The target was an N-acetyltransferase from Bacillota.

Target sequence: MNWEISRILDNQVGDFSSILMEATEWLRRTGKEMWTSEQVSVDSLLMVCAPEEMFLGYIDGVPAATMILQENDEIFWPDAPKGESLFLHKLSVRRRFAGTSLAVEMINWAKLKAKHDSKKFLRLDCAADRGKLCRFYEAQGFEKVREQVMFGTWPTAFYELATAY

Starting nanobody, numbered sequentially along the chain: EVQLAESGGGLVEPGGSLRLSCAASGRTLSVFTMGWGRQAPGKQRELVATINPAGITNYVDSVKGRFTISRDNAKNTVYLQMNSLKPEDTAVYYCNARLDTNSFPSLDSWGQGTQVTVSS

Backbone model:
């Protein structure tokens, strides 16, 4: 099984959205809703990030996983100094590739990118009440640095991993 | 909760200009991705311009180069400058505020709309 991770080409936002749509529907069906279908549509994704911030993971040349890597997160990390962090969002693996190491490989790639870009931290937030997801990130070396109910509604865990440079 | 009120619509000749305003109350706009959508008769509403909290803008191709979205967070206001207006731009224009989340369903708020008519 060969994997590859790269920034998308501009015409691949549809492939990126398709993977997130699959994950969104599966999470909804299993009672673990994380995103809405509109939130992960091509149009909505382009509202919140540029194609240069979107990355696909491939298994044997087939698009299989997503992530977004951004230098700012004004909503969840408003006090983070500019230039300090790379923020990971929308990590997802297509259902038929669930149970592979691809999610771990995506995170490893993000760690290396943060180091290459001279970032002090790789950071993310996730739902604090999703215990398995929180423990997954902890197993990757992330440390929970805050837990807070955001906007009166969302129990949010805030994670960071120091990237050496 | 954010309440949105649009203004600045009207009747304009082709080639003319209008500036739409969207005043927000209830919450500060600084954390929202703001946008303008439009709905022509018999059509579905489409977002035509957005501006995120970092100030990065996006436009659909049909308005790129003619429309400019901007925000003034101190006044809790978003603007749409529309230049070189065409009859095809005739629509009700709606302000949109989206609170983008990373791991939770996003929340959208829409205003009541302001009519823009570009008469031939």
């Amino acid at each position: 099984m060969n994997w590859e991770i790269s920034r998308i080409l501009d015409n691949q936002v549809g492939d990126f959205s398709s993977i997130l749509m699959e994950a969104t529907e599966w999470l909804r069906r299993t009672g673990k809703e994380m995103w809405t279908s509109e939130q992960v549509s091509v149009d909505s994704l382009l509202m919140v990030c540029a194609p240069e911030e979107m990355f696909l993971g491939y298994i044997d040349g087939v698009p299989a996983a997503t992530m977004i890597l951004q230098e700012n997160d004004e909503i969840f990390w408003p006090d983070a100094p500019k230039g300090e962090s790379l923020f990971l969002h929308k990590l997802s693996v297509r259902r038929r590739f669930a149970g592979t190491s691809l999610a771990v490989e995506m995170i490893n790639w993000a760690k290396l990118k943060a180091k290459h870009d001279s970032k002090k931290f790789l950071r993310l937030d996730c739902a604090a009440d999703r215990g398995k997801l929180c423990r997954f990130y902890e197993a990757q070396g992330f440390e929970k640095v805050r837990e807070q109910v955001m906007f009166g509604t969302w129990p949010t865990a805030f994670y960071e991993l120091a990237t050496a440079y | 909760e954010v309440q949105l009120a649009e203004s600045g619509g009207g009747l304009v000749e082709p080639g003319g200009s209008l500036r739409l305003s969207c005043a927000a109350s209830g919450r500060t706009l600084s954390v929202f991705t703001m946008g303008w959508g439009r709905q022509a008769p018999g059509k579905q509403r489409e977002l035509v311009a957005t501006i995120n909290p970092a100030g990065i803008t996006n436009y659909v191709d049909s308005v790129k180069g003619r429309f400019t979205i901007s925000r003034d967070n101190a006044k809790n206001t978003v603007y749409l400058q529309m230049n070189s207006l065409k009859p095809e731009d005739t629509a009700v224009y709606y302000c949109n505020a989206r609170l983008d989340t990373n791991s939770f369903p996003s929340l959208d708020s829409w205003g009541q709309g302001t009519q823009v008519t570009v008469s031939s």

All structures and binding effects described here were computed, and none was measured.

The first round combined Val31Ile and Leu107Lys, which were predicted to be helpful and were carried forward. In CDR1, the larger isoleucine turned a glancing contact with target Phe151 into hydrophobic packing. In CDR3, lysine lay against target Trp154 as leucine had. Binder Asp100 also gained a salt bridge to target Lys90. Neither substitution could be credited alone.

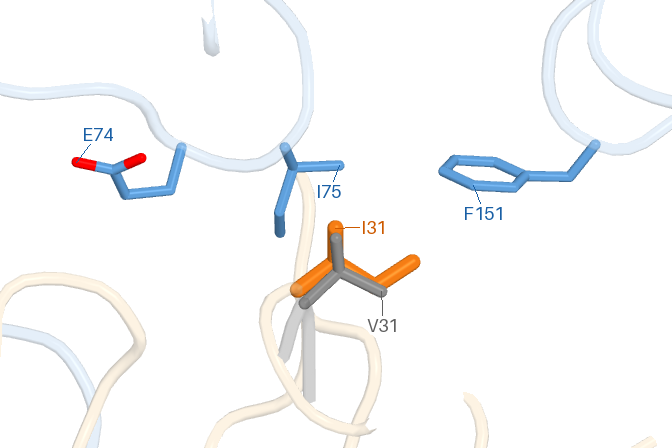
Val31Ile near target Glu74, Ile75 and Phe151, with the old side chain gray, the new one orange and target residues blue. Dashes in these pictures mark polar contacts in a single prediction; a bond that most other predictions lack is treated as absent in the text.

Thr50Ile with Phe104Met was computed to be highly unfavorable, and no reliable complex emerged. Thr50 in CDR2 had rested against target Met47. Phe104 in CDR3 had sat among target Phe76, Ala127, Trp154, Pro155 and Thr156, where a flexible methionine may have been a poor substitute for a flat ring.

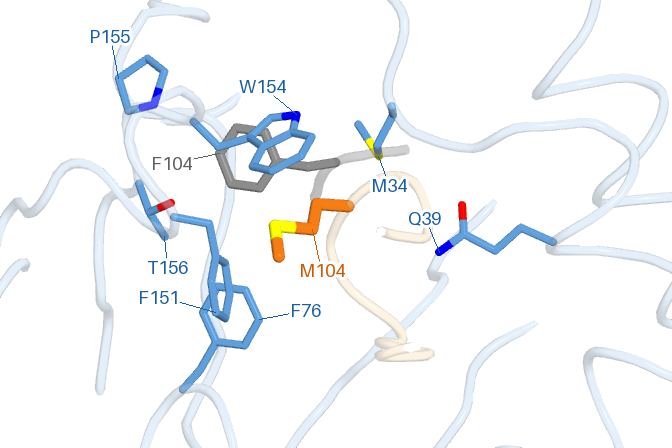
Phe104Met with target Phe76, Trp154, Pro155 and Thr156.

Asp100Trp and Ser106Thr, both in CDR3, were expected to reduce affinity. Tryptophan lay against target Val48 and Lys90 but gave up aspartate's salt bridge to Lys90 and hydrogen bond to Gln39. Thr106 added contacts with target Gln39 and Trp154, while binder Asp108 came near the like-charged target Glu38. Poorer charge pairing may have outweighed the gains.

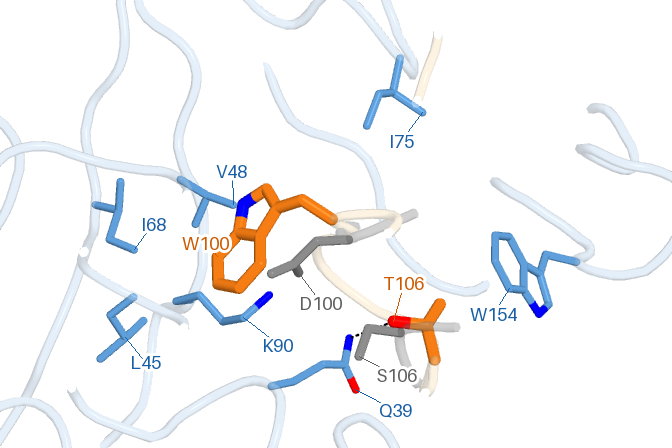
Asp100Trp and Ser106Thr with target Gln39, Val48, Lys90 and Trp154.

With Ser103Val and Ser106Thr, predicted binding was greatly reduced and the binder's placement became uncertain. Ser103 in CDR3 had hydrogen-bonded to the backbone and side chain of target Asp125, a role that valine's side chain cannot fill. Since Thr106 had allowed a complex in the previous round, valine was the likelier cause.

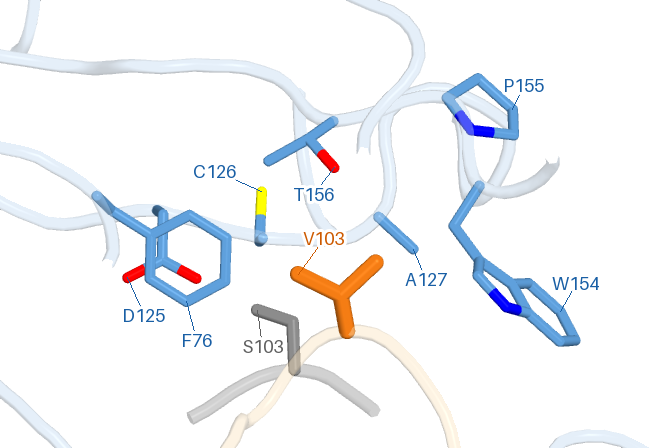
Ser103Val beside target Asp125, Cys126 and Ala127.

The round combining Ile31Asn, Pro53Leu and Ala54Val gave a design predicted to bind worse. Asn31 still met target Phe151, but with a polar group. In CDR2, Leu53 reached target Ile75 and Val54 pressed against target Glu74, whose charge it could not complement. Binder Asp100 lost its salt bridge, and the individual effects could not be separated.

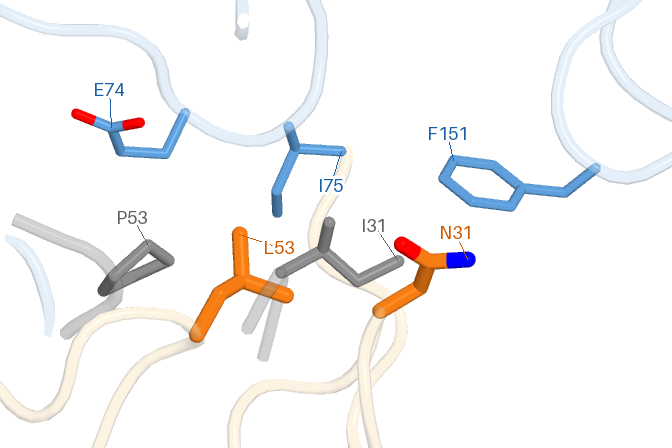
Ile31Asn and Pro53Leu near target Glu74, Ile75 and Phe151.

Asn102Arg alone was predicted to be harmful. Asn102 in CDR3 had nestled against target His89 and hydrogen-bonded to the backbones of Lys90 and Asp125. Arginine gained a salt bridge to target Asp73, but lost the Asp125 bond, and binder Leu99 and Thr101 lost contact with target Trp154 and Phe76, respectively. The long side chain probably disturbed the loop's fit.

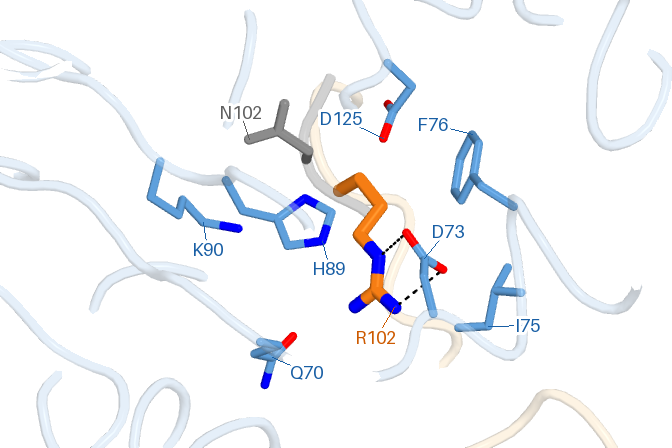
Asn102Arg with target Asp73, His89, Lys90 and Asp125.

Asn52Leu together with Phe104Leu was expected to reduce affinity sharply, leaving no dependable binding geometry. Asn52 in CDR2 had only grazed target Met47 and Val48, so replacing the well-embedded Phe104 was the more plausible cause. Leucine kept its hydrophobic character but lacked its broad aromatic face.

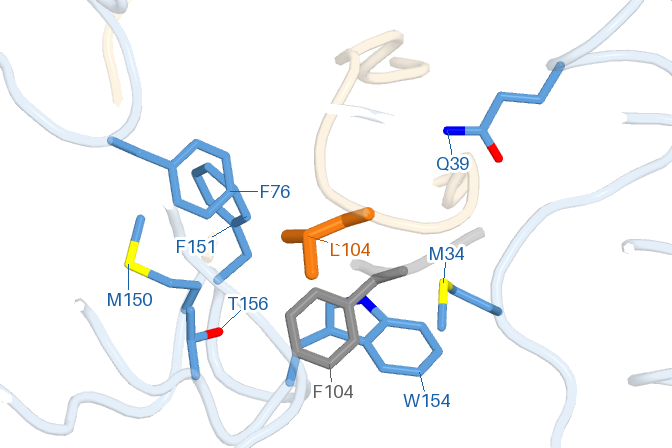
Phe104Leu with target Met34, Phe76, Phe151 and Trp154.

Phe104Val, tested alone, was also computed to be highly unfavorable. The model could no longer place the binder with confidence, showing that this one position could undo the predicted complex. Valine was presumably too short to fill the space between target Phe76, Ala127 and Trp154.

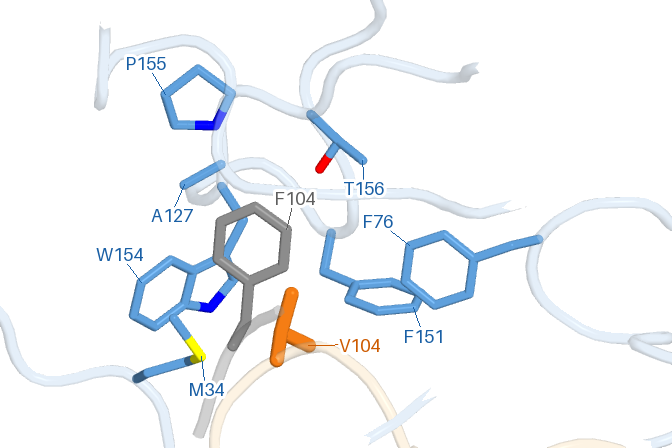
Phe104Val with target Phe76, Ala127, Trp154 and Pro155.

A design carrying Thr50Leu, Thr101Trp and Asn102Val was predicted to bind far worse and yielded no trustworthy complex. Thr101 in CDR3 had fitted against target Ile75, Phe76 and Trp154, where tryptophan may have been too bulky. Valine also removed the hydrogen-bonding amide of binder Asn102, while the effect of Leu50, replacing a contact with target Met47, remained unknown.

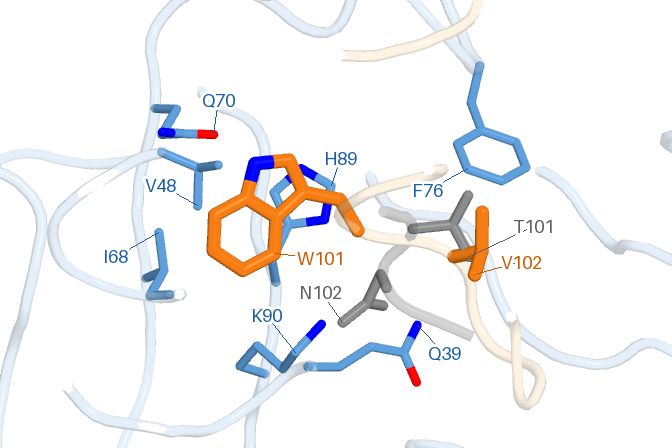
Thr101Trp and Asn102Val near target Gln39, Phe76, His89 and Lys90.

Predicted binding fell steeply with Asn102Ala and Phe104Tyr, and the docking was again unresolved. Alanine could not reproduce asparagine's side-chain hydrogen bonds. Tyrosine kept the ring but added a hydroxyl to a largely nonpolar site. Either change could have been responsible.

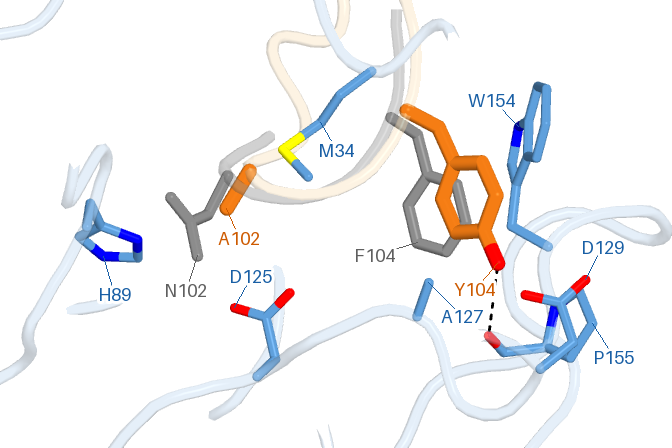
Phe104Tyr and Asn102Ala with target His89, Asp125, Ala127 and Trp154.

Asn102Phe with Ser106Pro was computed to be unfavorable. Phenylalanine made new contacts with target Val48, Ile68 and Gln70 but lost the bond to Asp125. Proline, lacking a backbone amide hydrogen, stayed beside target Gln39 without hydrogen-bonding to it. Binder Arg98 also lost its bond to target Ser44. The added packing apparently did not repay these polar losses.

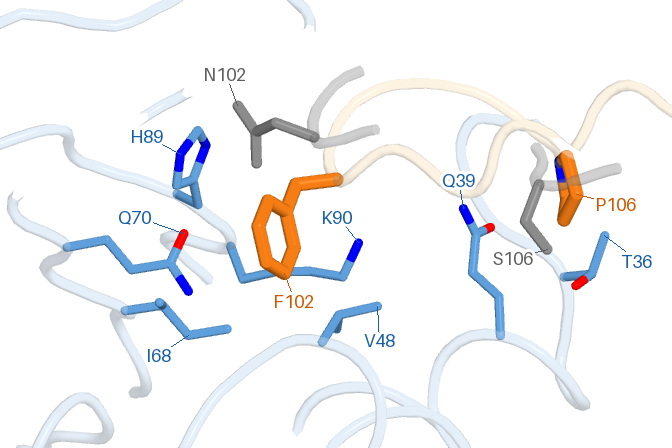
Asn102Phe and Ser106Pro with target Gln39, Val48, Ile68, Gln70 and His89.

Ala54Ser was expected to enhance affinity and joined the first round's substitutions in the best design so far. Alanine had brushed target Glu74, and serine made similarly faint contact with target Asn72. A hydroxyl may have suited these polar surroundings, but the contacts did not explain the gain.

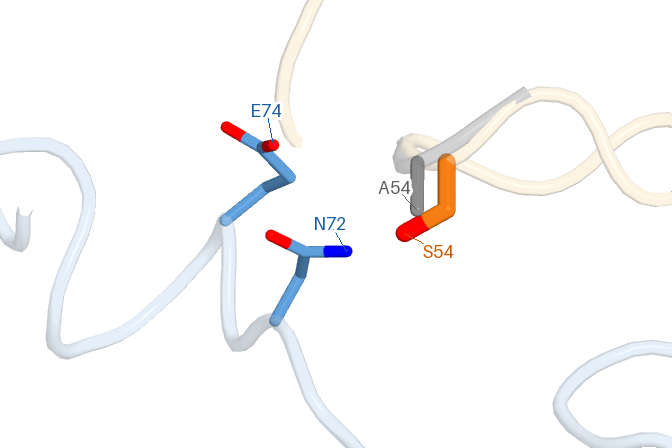
Ala54Ser near target Asn72 and Glu74.

Asn102Gly was predicted to be very harmful. Glycine kept the backbone hydrogen bond to target Trp35 but lost the contacts with His89, Lys90 and Asp125. Neighboring binder Thr101 also lost its backbone bonds to target Gln39 and Lys90, suggesting that asparagine had helped hold the loop in shape.

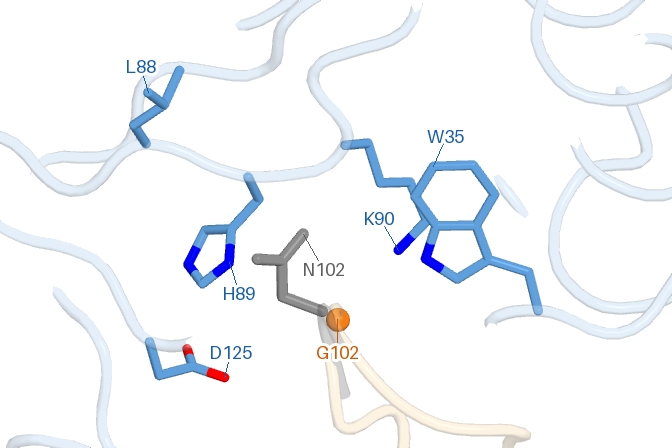
Asn102Gly with target Trp35, His89, Lys90 and Asp125.

For Ser103Asp, Phe104Tyr and Lys107Gln together, predicted binding was severely reduced, with no credible arrangement of the two proteins. Aspartate put a negative charge where serine had bonded to target Asp125, inviting repulsion. The tyrosine hydroxyl or the replacement of binder Lys107 beside target Trp154 could also have contributed.

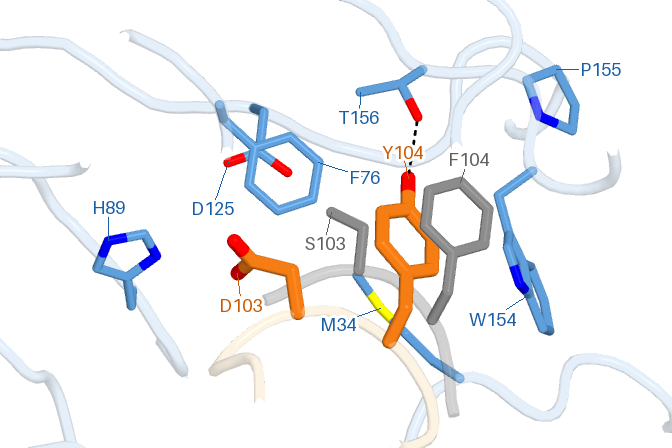
Phe104Tyr and Ser103Asp with target Phe76, Asp125 and Trp154.

Ser54Met was predicted to bind worse than the best design so far. Methionine made fuller contact with target Asn72 and Glu74, but binder Asn52 lost its hydrogen bond to the backbone of target Val48, and binder Asn58 no longer rested against target Leu46. Nonpolar bulk here may have shifted CDR2 without supplying polar bonds in return.

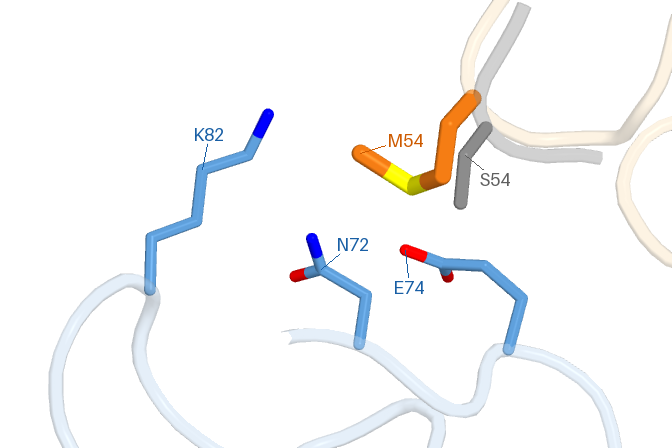
Ser54Met near target Asn72, Glu74 and Lys82.

Ser54Arg paired with Arg98Lys was computed to be unfavorable. Arg54 touched target Asn72 without forming a salt bridge, and binder Asn52 again lost its bond to target Val48. In CDR3, lysine preserved the charge of Arg98 but not its salt bridge to target Glu38 or hydrogen bond to Ser44. Either set of losses could have mattered.

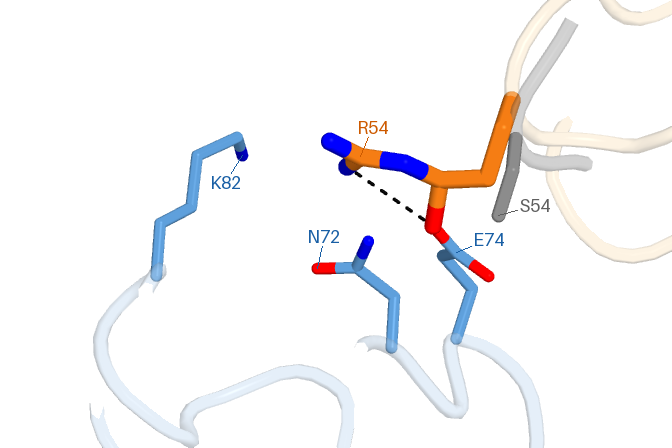
Ser54Arg near target Asn72, Glu74 and Lys82.

With Asn52Ser, Pro53Tyr and Ser54Arg, predicted binding was improved, and all three were kept. Ser52 hydrogen-bonded to the backbone of target Met47 in place of Val48, while Tyr53 spread across target Val48, Glu74 and Ile75. Arg54 now formed salt bridges with target Glu53 and Glu74 and bonded to the backbones of Val48 and Asn72. Its new neighbors may have let it reach these partners, although no substitution was isolated.

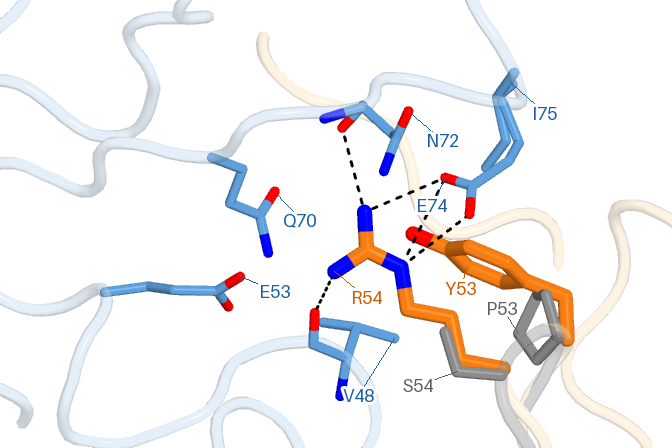
Ser54Arg and Pro53Tyr with target Val48, Glu53, Asn72, Glu74 and Ile75, with the old binder overlaid on the new pose.

This design, carrying Val31Ile, Asn52Ser, Pro53Tyr, Ala54Arg and Leu107Lys, was the best overall. It had a confidently modelled interface and was predicted to bind far better than the starting nanobody.

Final sequence: EVQLAESGGGLVEPGGSLRLSCAASGRTLSIFTMGWGRQAPGKQRELVATISYRGITNYVDSVKGRFTISRDNAKNTVYLQMNSLKPEDTAVYYCNARLDTNSFPSKDSWGQGTQVTVSS

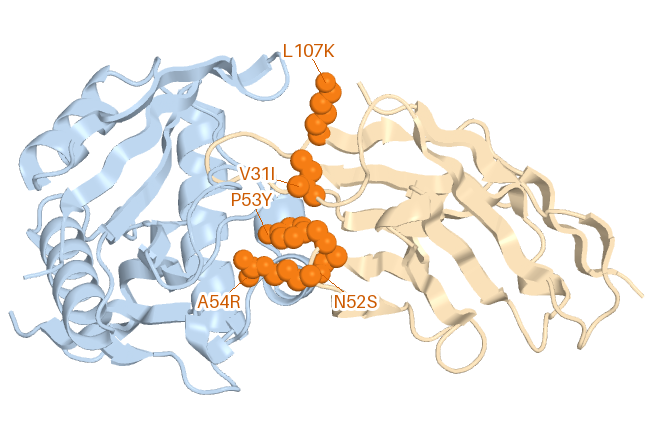
The whole final complex, with the target pale blue, the binder pale orange and side chains that differ from the start as orange spheres.

Against this target, the predictions favored preserving the center of CDR3: phenylalanine at binder position 104 against target Ala127 and Trp154, asparagine at 102 beside target His89, and a small, neutral hydrogen-bond donor at 103 facing target Asp125. Every design altering one of these fared worse, although only positions 102 and 104 were tested singly. Binder Leu99 and Thr101 added packing against target Trp154, and Ser106 a backbone bond to target Gln39.

The predicted gains came around this core. The favored combination had a hydrophobic residue at binder position 31 against target Phe151 and, in CDR2, a small polar residue at 52, an aromatic at 53 and an arginine at 54 able to reach target Glu53 and Glu74. The predictions argued against shrinking Phe104, removing or enlarging the Asn102 side chain, placing nonpolar bulk at 54, and trading established polar bonds for extra packing.